The target is a GreA/GreB C-terminal domain-containing transcription elongation factor from Bacteroidota.

Target sequence: MIDKTAYIDSIIQKLKLQLAELEAELNSIDEEIGNETKSSAGDKFETSREMMSQVRARVGERIEAIAMQLRNINQVEKQLNVVQHGALVKSNRGFFFFGLAIEKHHFEGNPVFNLSIHSPIGQAFANKTKGDEIDFRGNMYQLIDIA

Starting binder: GEDSLISELKFYRRKLKEILQEFGDYLDDDEIEEIRKAIRKIEKVLSDDDSDDPEEQLEVIRDVQEIYREIAERLFDIEFDEDRQ

The predicted pose of the binder on its target:
Amino acid sequence: MIDKTAYIDSIIQKLKLQLAELEAELNSIDEEIGNETKSSAGDKFETSREMMSQVRARVGERIEAIAMQLRNINQVEKQLNVVQHGALVKSNRGFFFFGLAIEKHHFEGNPVFNLSIHSPIGQAFANKTKGDEIDFRGNMYQLIDIA
Amino acid sequence: GEDSLISELKFYRRKLKEILQEFGDYLDDDEIEEIRKAIRKIEKVLSDDDSDDPEEQLEVIRDVQEIYREIAERLFDIEFDEDRQ
Repeated sequence: MIDKTAYIDSIIQKLKLQLAELEAELNSIDEEIGNETKSSAGDKFETSREMMSQVRARVGERIEAIAMQLRNINQVEKQLNVVQHGALVKSNRGFFFFGLAIEKHHFEGNPVFNLSIHSPIGQAFANKTKGDEIDFRGNMYQLIDIA
Repeated sequence: GEDSLISELKFYRRKLKEILQEFGDYLDDDEIEEIRKAIRKIEKVLSDDDSDDPEEQLEVIRDVQEIYREIAERLFDIEFDEDRQ
């Protein structure tokens, strides 16, 4: 079983890097808006500013989503023995973390699938314990360990 | 400007391709089809980059972000502000 605390720390570091990248993108957008203001041509500048403002808002949405993920991941239970939100699961078909994050994350040479407990596979795993077997879309999963 | 629009399109193309490649076994068929259509929309406007249409690029960004948000909320427990809904 991989160390859950160390795994969560690695996710936090990855989320912080993603946040820094988005903040840099936001700064770049703000610089573009500033440059457009200095070279304004009336209606054409106003239209470009409106488009850049919409892009800025969408990048900001992603920043807030990352910030919320960081807040939620810090409150995950350190040790669980039942599959629920926050559980780290070792199976015969890979590792699953039902805490938070969009993408597959590699930790110490192990791919870990970060998925919602509310996702279809999360619901198939929900409330299972060590030693249980699950059939999900024709694939058999054996739960080896839960943290 | 146009650099930010292209950057956003490339971001969504990357994220949607990653979701399809890495998590396809966990998506239903309708989600897979929506993601593939979104990727095709992005690739079309990026290939037309030499004759840019910023309004079309922004419209595609809005469309694909909505798809991404639905997938992220359902599959990955990513919460978006409900006040925006």

All structures and binding effects described here are computed predictions, and none has been measured.

## Step 1: F11W and R74K

Binder F11, in helix 1, rests against target R62, while binder R74, in helix 3, only grazes target S116 and H118 through P120. The pair F11W and R74K is expected to help and becomes the running best. W11 keeps the R62 contact, and K74 settles against P120. The larger ring may cover the arginine better, but either substitution could be responsible.

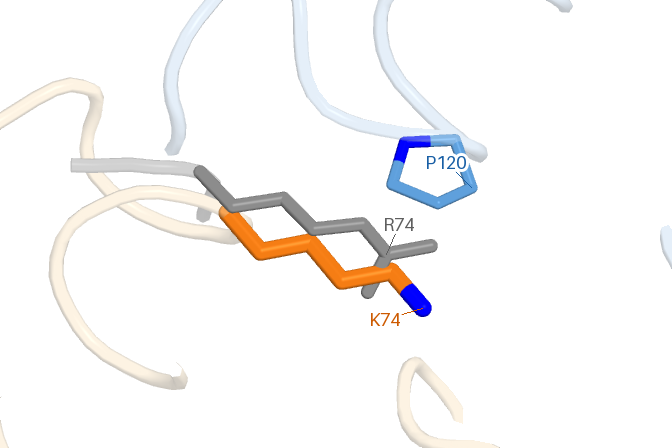
R74K beside target P120, with the old side chain in gray, the new one in orange and target residues in blue. Only one of the repeated predictions is pictured each time, with dashes for its possible hydrogen bonds; the description keeps to bonds found in a majority of the models.

## Step 2: G1K and E8W

The binder's N-terminal G1 makes a backbone hydrogen bond to target E32. Its E8, in helix 1, lies against target V55 and R58 and forms salt bridges with R58 and R62. With G1K and E8W, the design is a far poorer predicted binder and is dropped. It has no reliable placement on the target. A plausible cause is losing an acid that complements the arginines, though K1 may contribute.

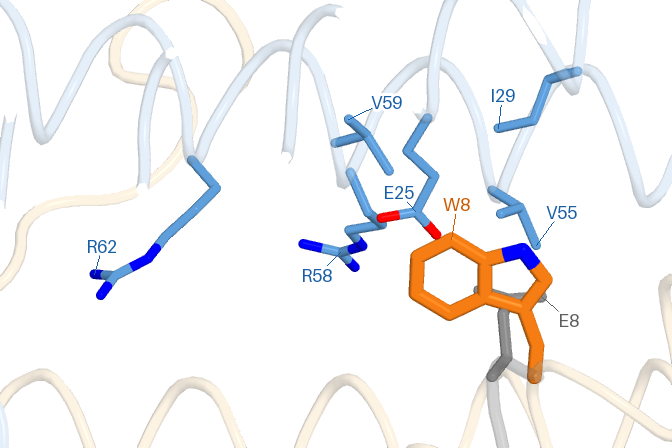
E8W with target E25, I29, V55, R58, V59 and R62.

## Step 3: E8R and E79I

E8R changes the same arginine-facing glutamate, and E79I replaces a residue in the binder's C-terminal loop that just brushes target M68. This combination is predicted to be strongly deleterious and is not kept. Again the binding mode is uncertain. R8 would put positive charge beside target R58 and R62, making it the likelier culprit given how little E79 touches.

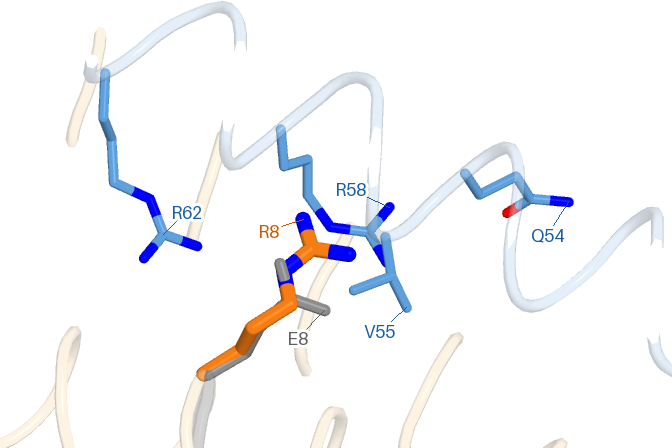
E8R laid onto the earlier design's pose, near target Q54, V55, R58 and R62.

## Step 4: Y26F and R69D

Binder Y26, in the loop after helix 1, sits against target F96, F113, L115 and I121. Binder R69, in helix 3, forms a salt bridge with target E61. Substituting Y26F and R69D gives a better predicted binder, the new running best. F26 retains the hydrophobic contacts and adds a backbone hydrogen bond to target R137, while D69 has no persistent partner here. Such a greasy pocket may prefer a ring without a hydroxyl, although the effect cannot be separated from R69D.

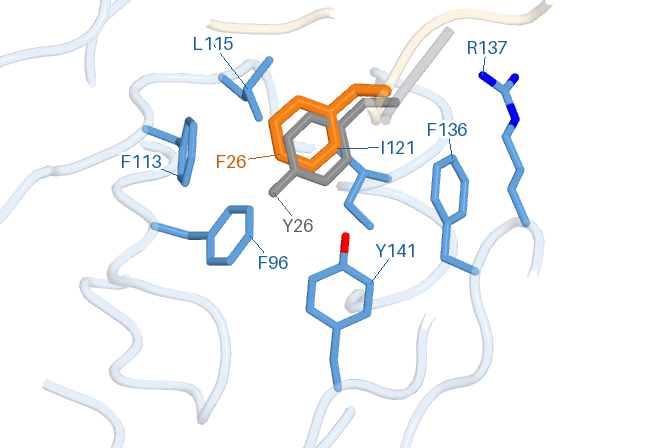
Y26F among target F96, F113, L115, I121, F136, R137 and Y141.

## Step 5: L27E and L75F

Binder loop residue L27 hydrogen-bonds through its backbone to target R137. Binder L75, in helix 3, touches target L115 and shares a backbone-to-backbone hydrogen bond with S116. Together, L27E and L75F are expected to hurt badly, so the running best stands. E27 keeps the R137 bond, but F75 only skims A101 and S116. The binder shifts, and its E2 and S4 lose their hydrogen bonds to target E32. The ring may fit poorly in leucine's place, and the new charge at 27 could also matter.

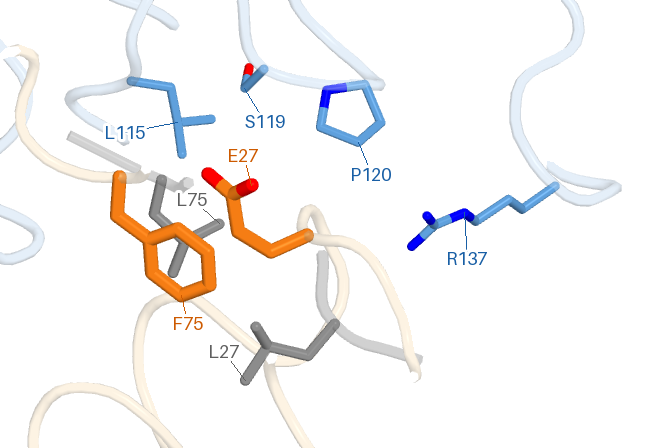
L75F and L27E with target L115, S119, P120 and R137.

## Step 6: K15L and E55Q

In binder helix 1, K15 forms a salt bridge with target E103, and in helix 3, E55 leans on target M51. The variant carrying K15L and E55Q is a much poorer predicted binder and is discarded. L15 finds no lasting partner, and Q55 hardly reaches M51. Hydrogen bonds from binder Y12 to target R62 and from binder Q65 to target R58 also disappear. Losing the charge pair is a reasonable explanation, but neither substitution is tested alone.

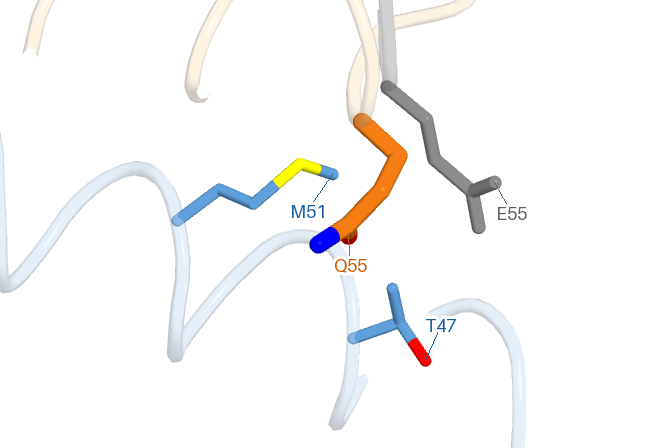
E55Q near target T47 and M51.

## Step 7: F26M and K74H

Binder F26 occupies the pocket of target F96, F113, L115 and I121. Binder K74 touches target P120, close to the similarly charged R137. F26M with K74H is predicted to be highly deleterious, and both are rejected. M26 and H74 keep the same packing partners, so the contacts do not explain the size of the drop. Flexible methionine may fill the pocket less well than a flat ring.

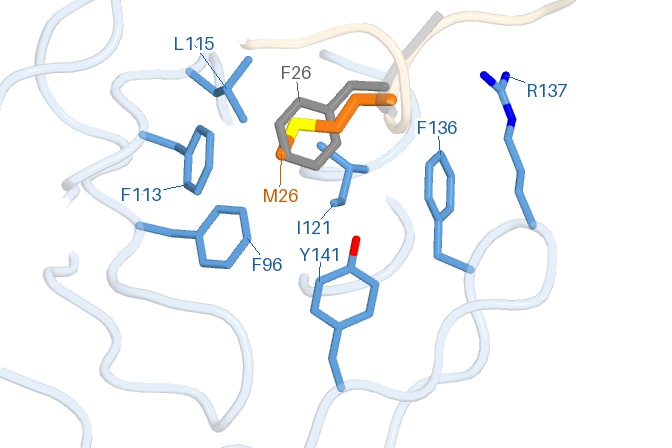
F26M with target F96, F113, L115, I121, F136, R137 and Y141.

## Step 8: F26Q

F26Q alone replaces the binder's ring in that hydrophobic pocket, beside the backbone bond to target R137. It is expected to hurt severely, and F26 stays. The variant cannot be placed on the target with confidence. Burying a polar amide among nonpolar side chains is probably costly, and the results with tyrosine, phenylalanine, methionine and glutamine all fit a preference for a hydrophobic aromatic ring.

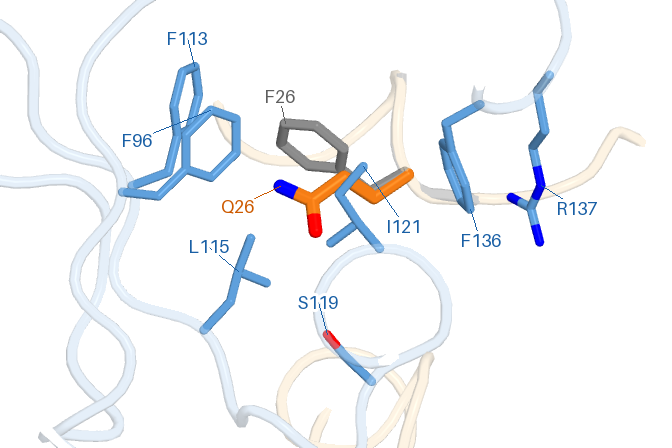
F26Q laid onto the earlier design's pose, among target F96, F113, L115, S119, I121, F136 and R137.

## Step 9: L75P and R84I

Binder L75 contacts target L115 and the S116 backbone, while R84, in the binder's tail, lightly touches target E61. L75P and R84I yield a poorer predicted binder, which is set aside. P75 rests on S116 without the hydrogen bond or the L115 contact, and I84 has no stable partner. Binder E2 and S4 again lose their bonds to target E32. Both replacements of L75 give up the same local interactions, suggesting that leucine helps seat the binder, though each comes with a second substitution.

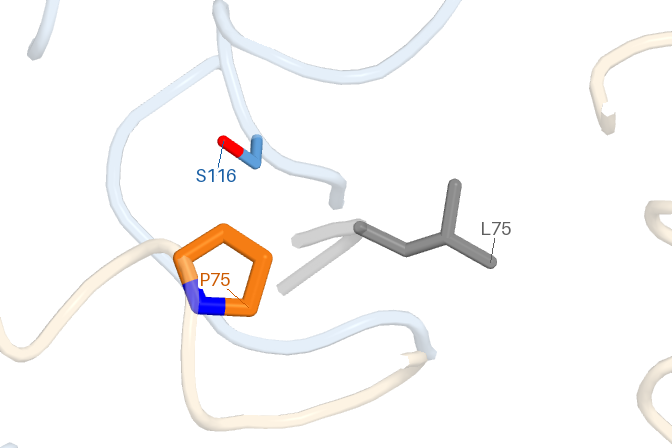
L75P beside target S116, with the old binder laid onto the new pose.

## Step 10: L58F

Binder L58, in helix 3, lies against M51 on a target helix. On its own, L58F is predicted to be beneficial and joins the running best. F58 contacts both M51 and Q54. The broader side chain probably covers more of this helix face, enough to outweigh lost hydrogen bonds from binder G1, R62 and Q65 to target E32, Q54 and R58, respectively.

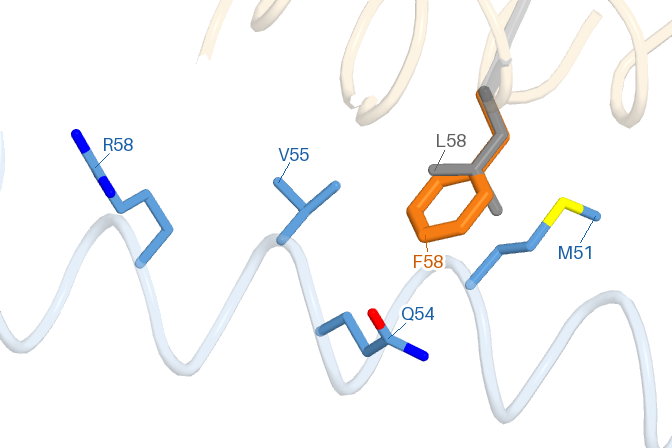
L58F with target M51, Q54, V55 and R58.

## Step 11: D25L and F76W

Binder loop residue D25 sits at the fringe of target F136, R137 and N139, and F76, in helix 3, meets target A101 and L115. D25L plus F76W is predicted to be neutral and is not carried forward. L25 remains peripheral. W76 keeps A101, trades L115 for E103 and hydrogen-bonds to the N114 backbone, so its gains may simply offset its loss.

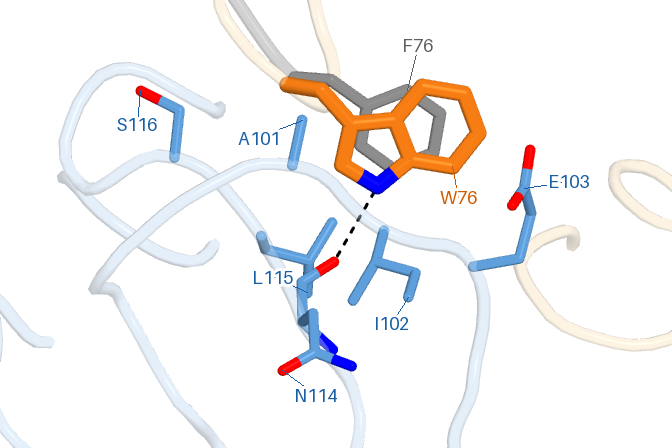
F76W with target A101, I102, E103, N114, L115 and S116.

## Step 12: E18R and E22A

In binder helix 1, E18 lies near the equally negative target E103, and E22 rests on target K104. E18R and E22A leave predicted binding about the same, and the running best is unchanged. R18 forms a salt bridge with E103, while A22 still touches K104. The new bridge may be too exposed to add much, or removing the acid near K104 may cancel it.

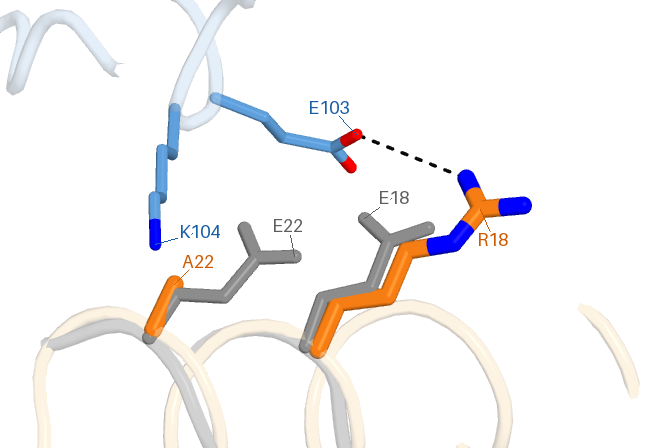
E22A and E18R beside target E103 and K104.

## Step 13: E2Q and E82M

Near the binder's N-terminus, E2 hydrogen-bonds to target S48 and sits close to the acidic E36. Binder E82, in the tail, has no regular partner. E2Q and E82M are expected to make little difference and are not adopted. Q2 makes a backbone hydrogen bond to target E32, and M82 stays unengaged. Relief of charge repulsion may be balanced by losing the S48 bond.

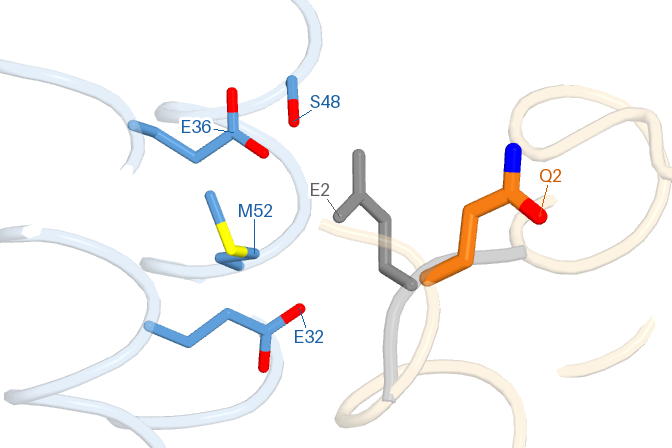
E2Q with target E32, E36, S48 and M52.

## Step 14: D3N

D3, at the start of binder helix 1, makes a backbone hydrogen bond to target E32. The predicted effect of D3N is neutral, so D3 remains. N3 makes only glancing contact with E32, which suggests that neither this charge nor this bond is decisive.

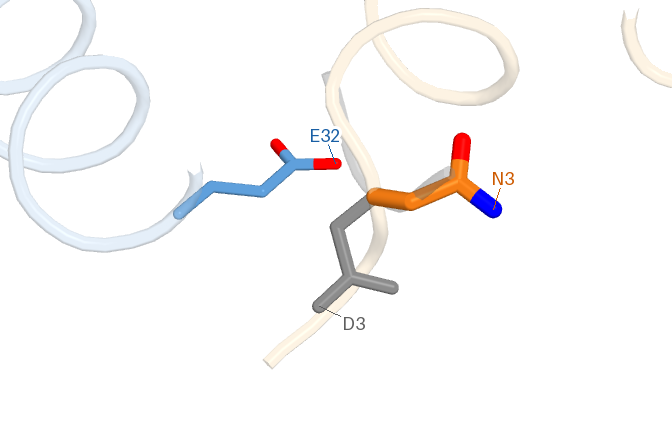
D3N beside target E32.

## Step 15: E8I and P54R

Binder E8 now touches target V55 and pairs with R62, while P54, in binder helix 3, grazes target M51. E8I together with P54R is expected to hurt and is rejected. I8 contacts target I29 and V55, and R54 forms salt bridges with E32 and E36. These gains apparently fail to replace the R62 bridge. Every variant lacking E8 fares worse in the predictions, although none isolates it.

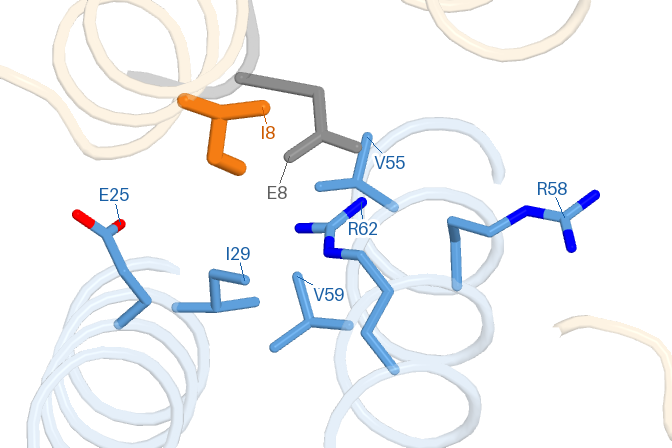
E8I with target E25, I29, V55, R58, V59 and R62.

## Step 16: E2V and S7R

Binder E2 still bonds to target S48 near E36, and S7, in helix 1, scarcely reaches target E25. With E2V and S7R, the design is a better predicted binder and takes over as the running best. V2 nestles against target M52, while R7 lies along E25 and forms salt bridges with E25 and E32. Both plausibly suit this acidic stretch with its neighboring methionine, and their contributions cannot be separated.

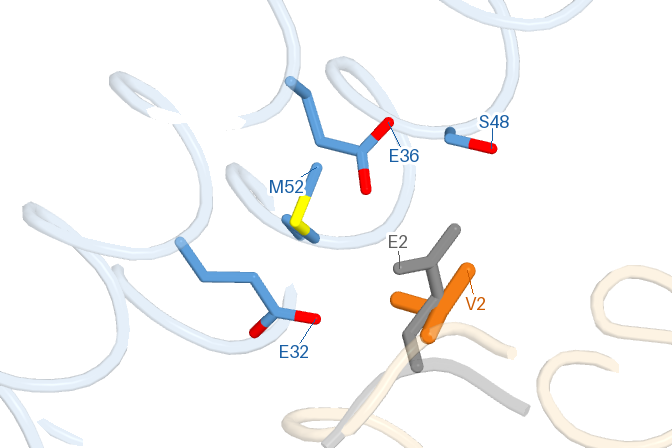
E2V with target E32, E36, S48 and M52.

## Step 17: L5I and F80W

Binder L5, in helix 1, contacts target M51, and F80, in the C-terminal loop, lies against target R58 and E61. L5I and F80W are predicted to be neutral, leaving the running best in place. I5 keeps M51, while W80 keeps its partners and also reaches R62. The original side chains probably cover these surfaces well enough.

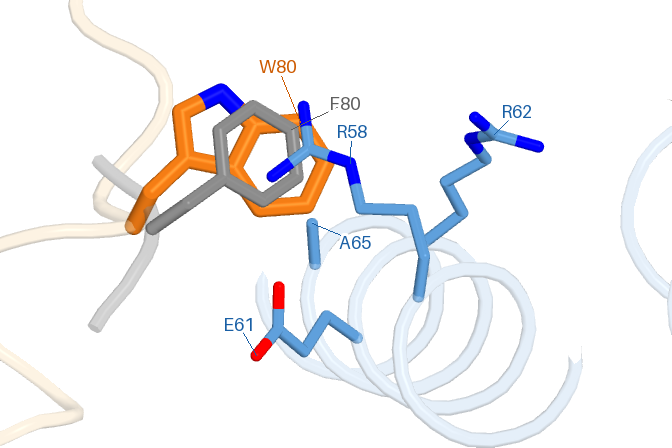
F80W with target R58, E61, R62 and A65.

## The resulting design

The best design overall comes from step 16 and carries E2V, S7R, F11W, Y26F, L58F, R69D and R74K. It is a far better predicted binder than the start, with a confidently modelled interface in which binder D69 now pairs with target R58.

Final binder: GVDSLIRELKWYRRKLKEILQEFGDFLDDDEIEEIRKAIRKIEKVLSDDDSDDPEEQFEVIRDVQEIYDEIAEKLFDIEFDEDRQ

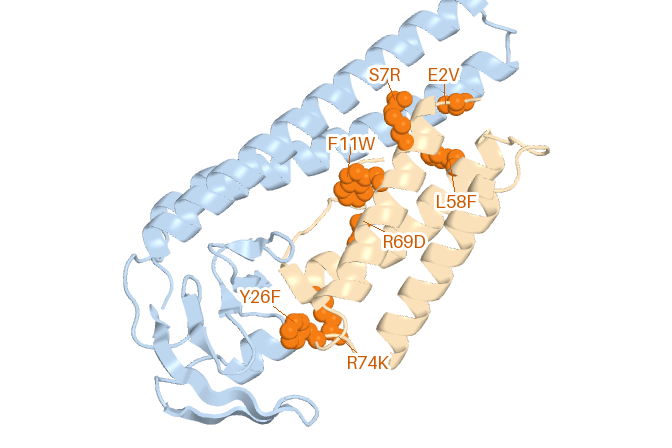
The final complex, with the target in pale blue, the binder in pale orange and side chains that differ from the start as orange spheres.

## What this target wants

The predictions favor phenylalanine at binder position 26, in the pocket of target F96, F113, L115 and I121, and at 58, against target M51 and Q54. Substitutions made alone support both. They also favor keeping leucine at 75, with its L115 contact and backbone bond to S116.

On evidence from paired substitutions, they favor complementary charges along binder helix 1: arginine at 7 for target E25 and E32, glutamate at 8 for R62, and lysine at 15 for E103. A small hydrophobic residue at 2 and tryptophan at 11 also appear well suited to target M52 and R62, respectively.

The predictions argue against glutamine and probably methionine at 26, removing the charges at 8 or 15, and phenylalanine or proline at 75. Enlarging the rings at 76 and 80 or adding a salt bridge at 18 brings no predicted gain in the combinations tried.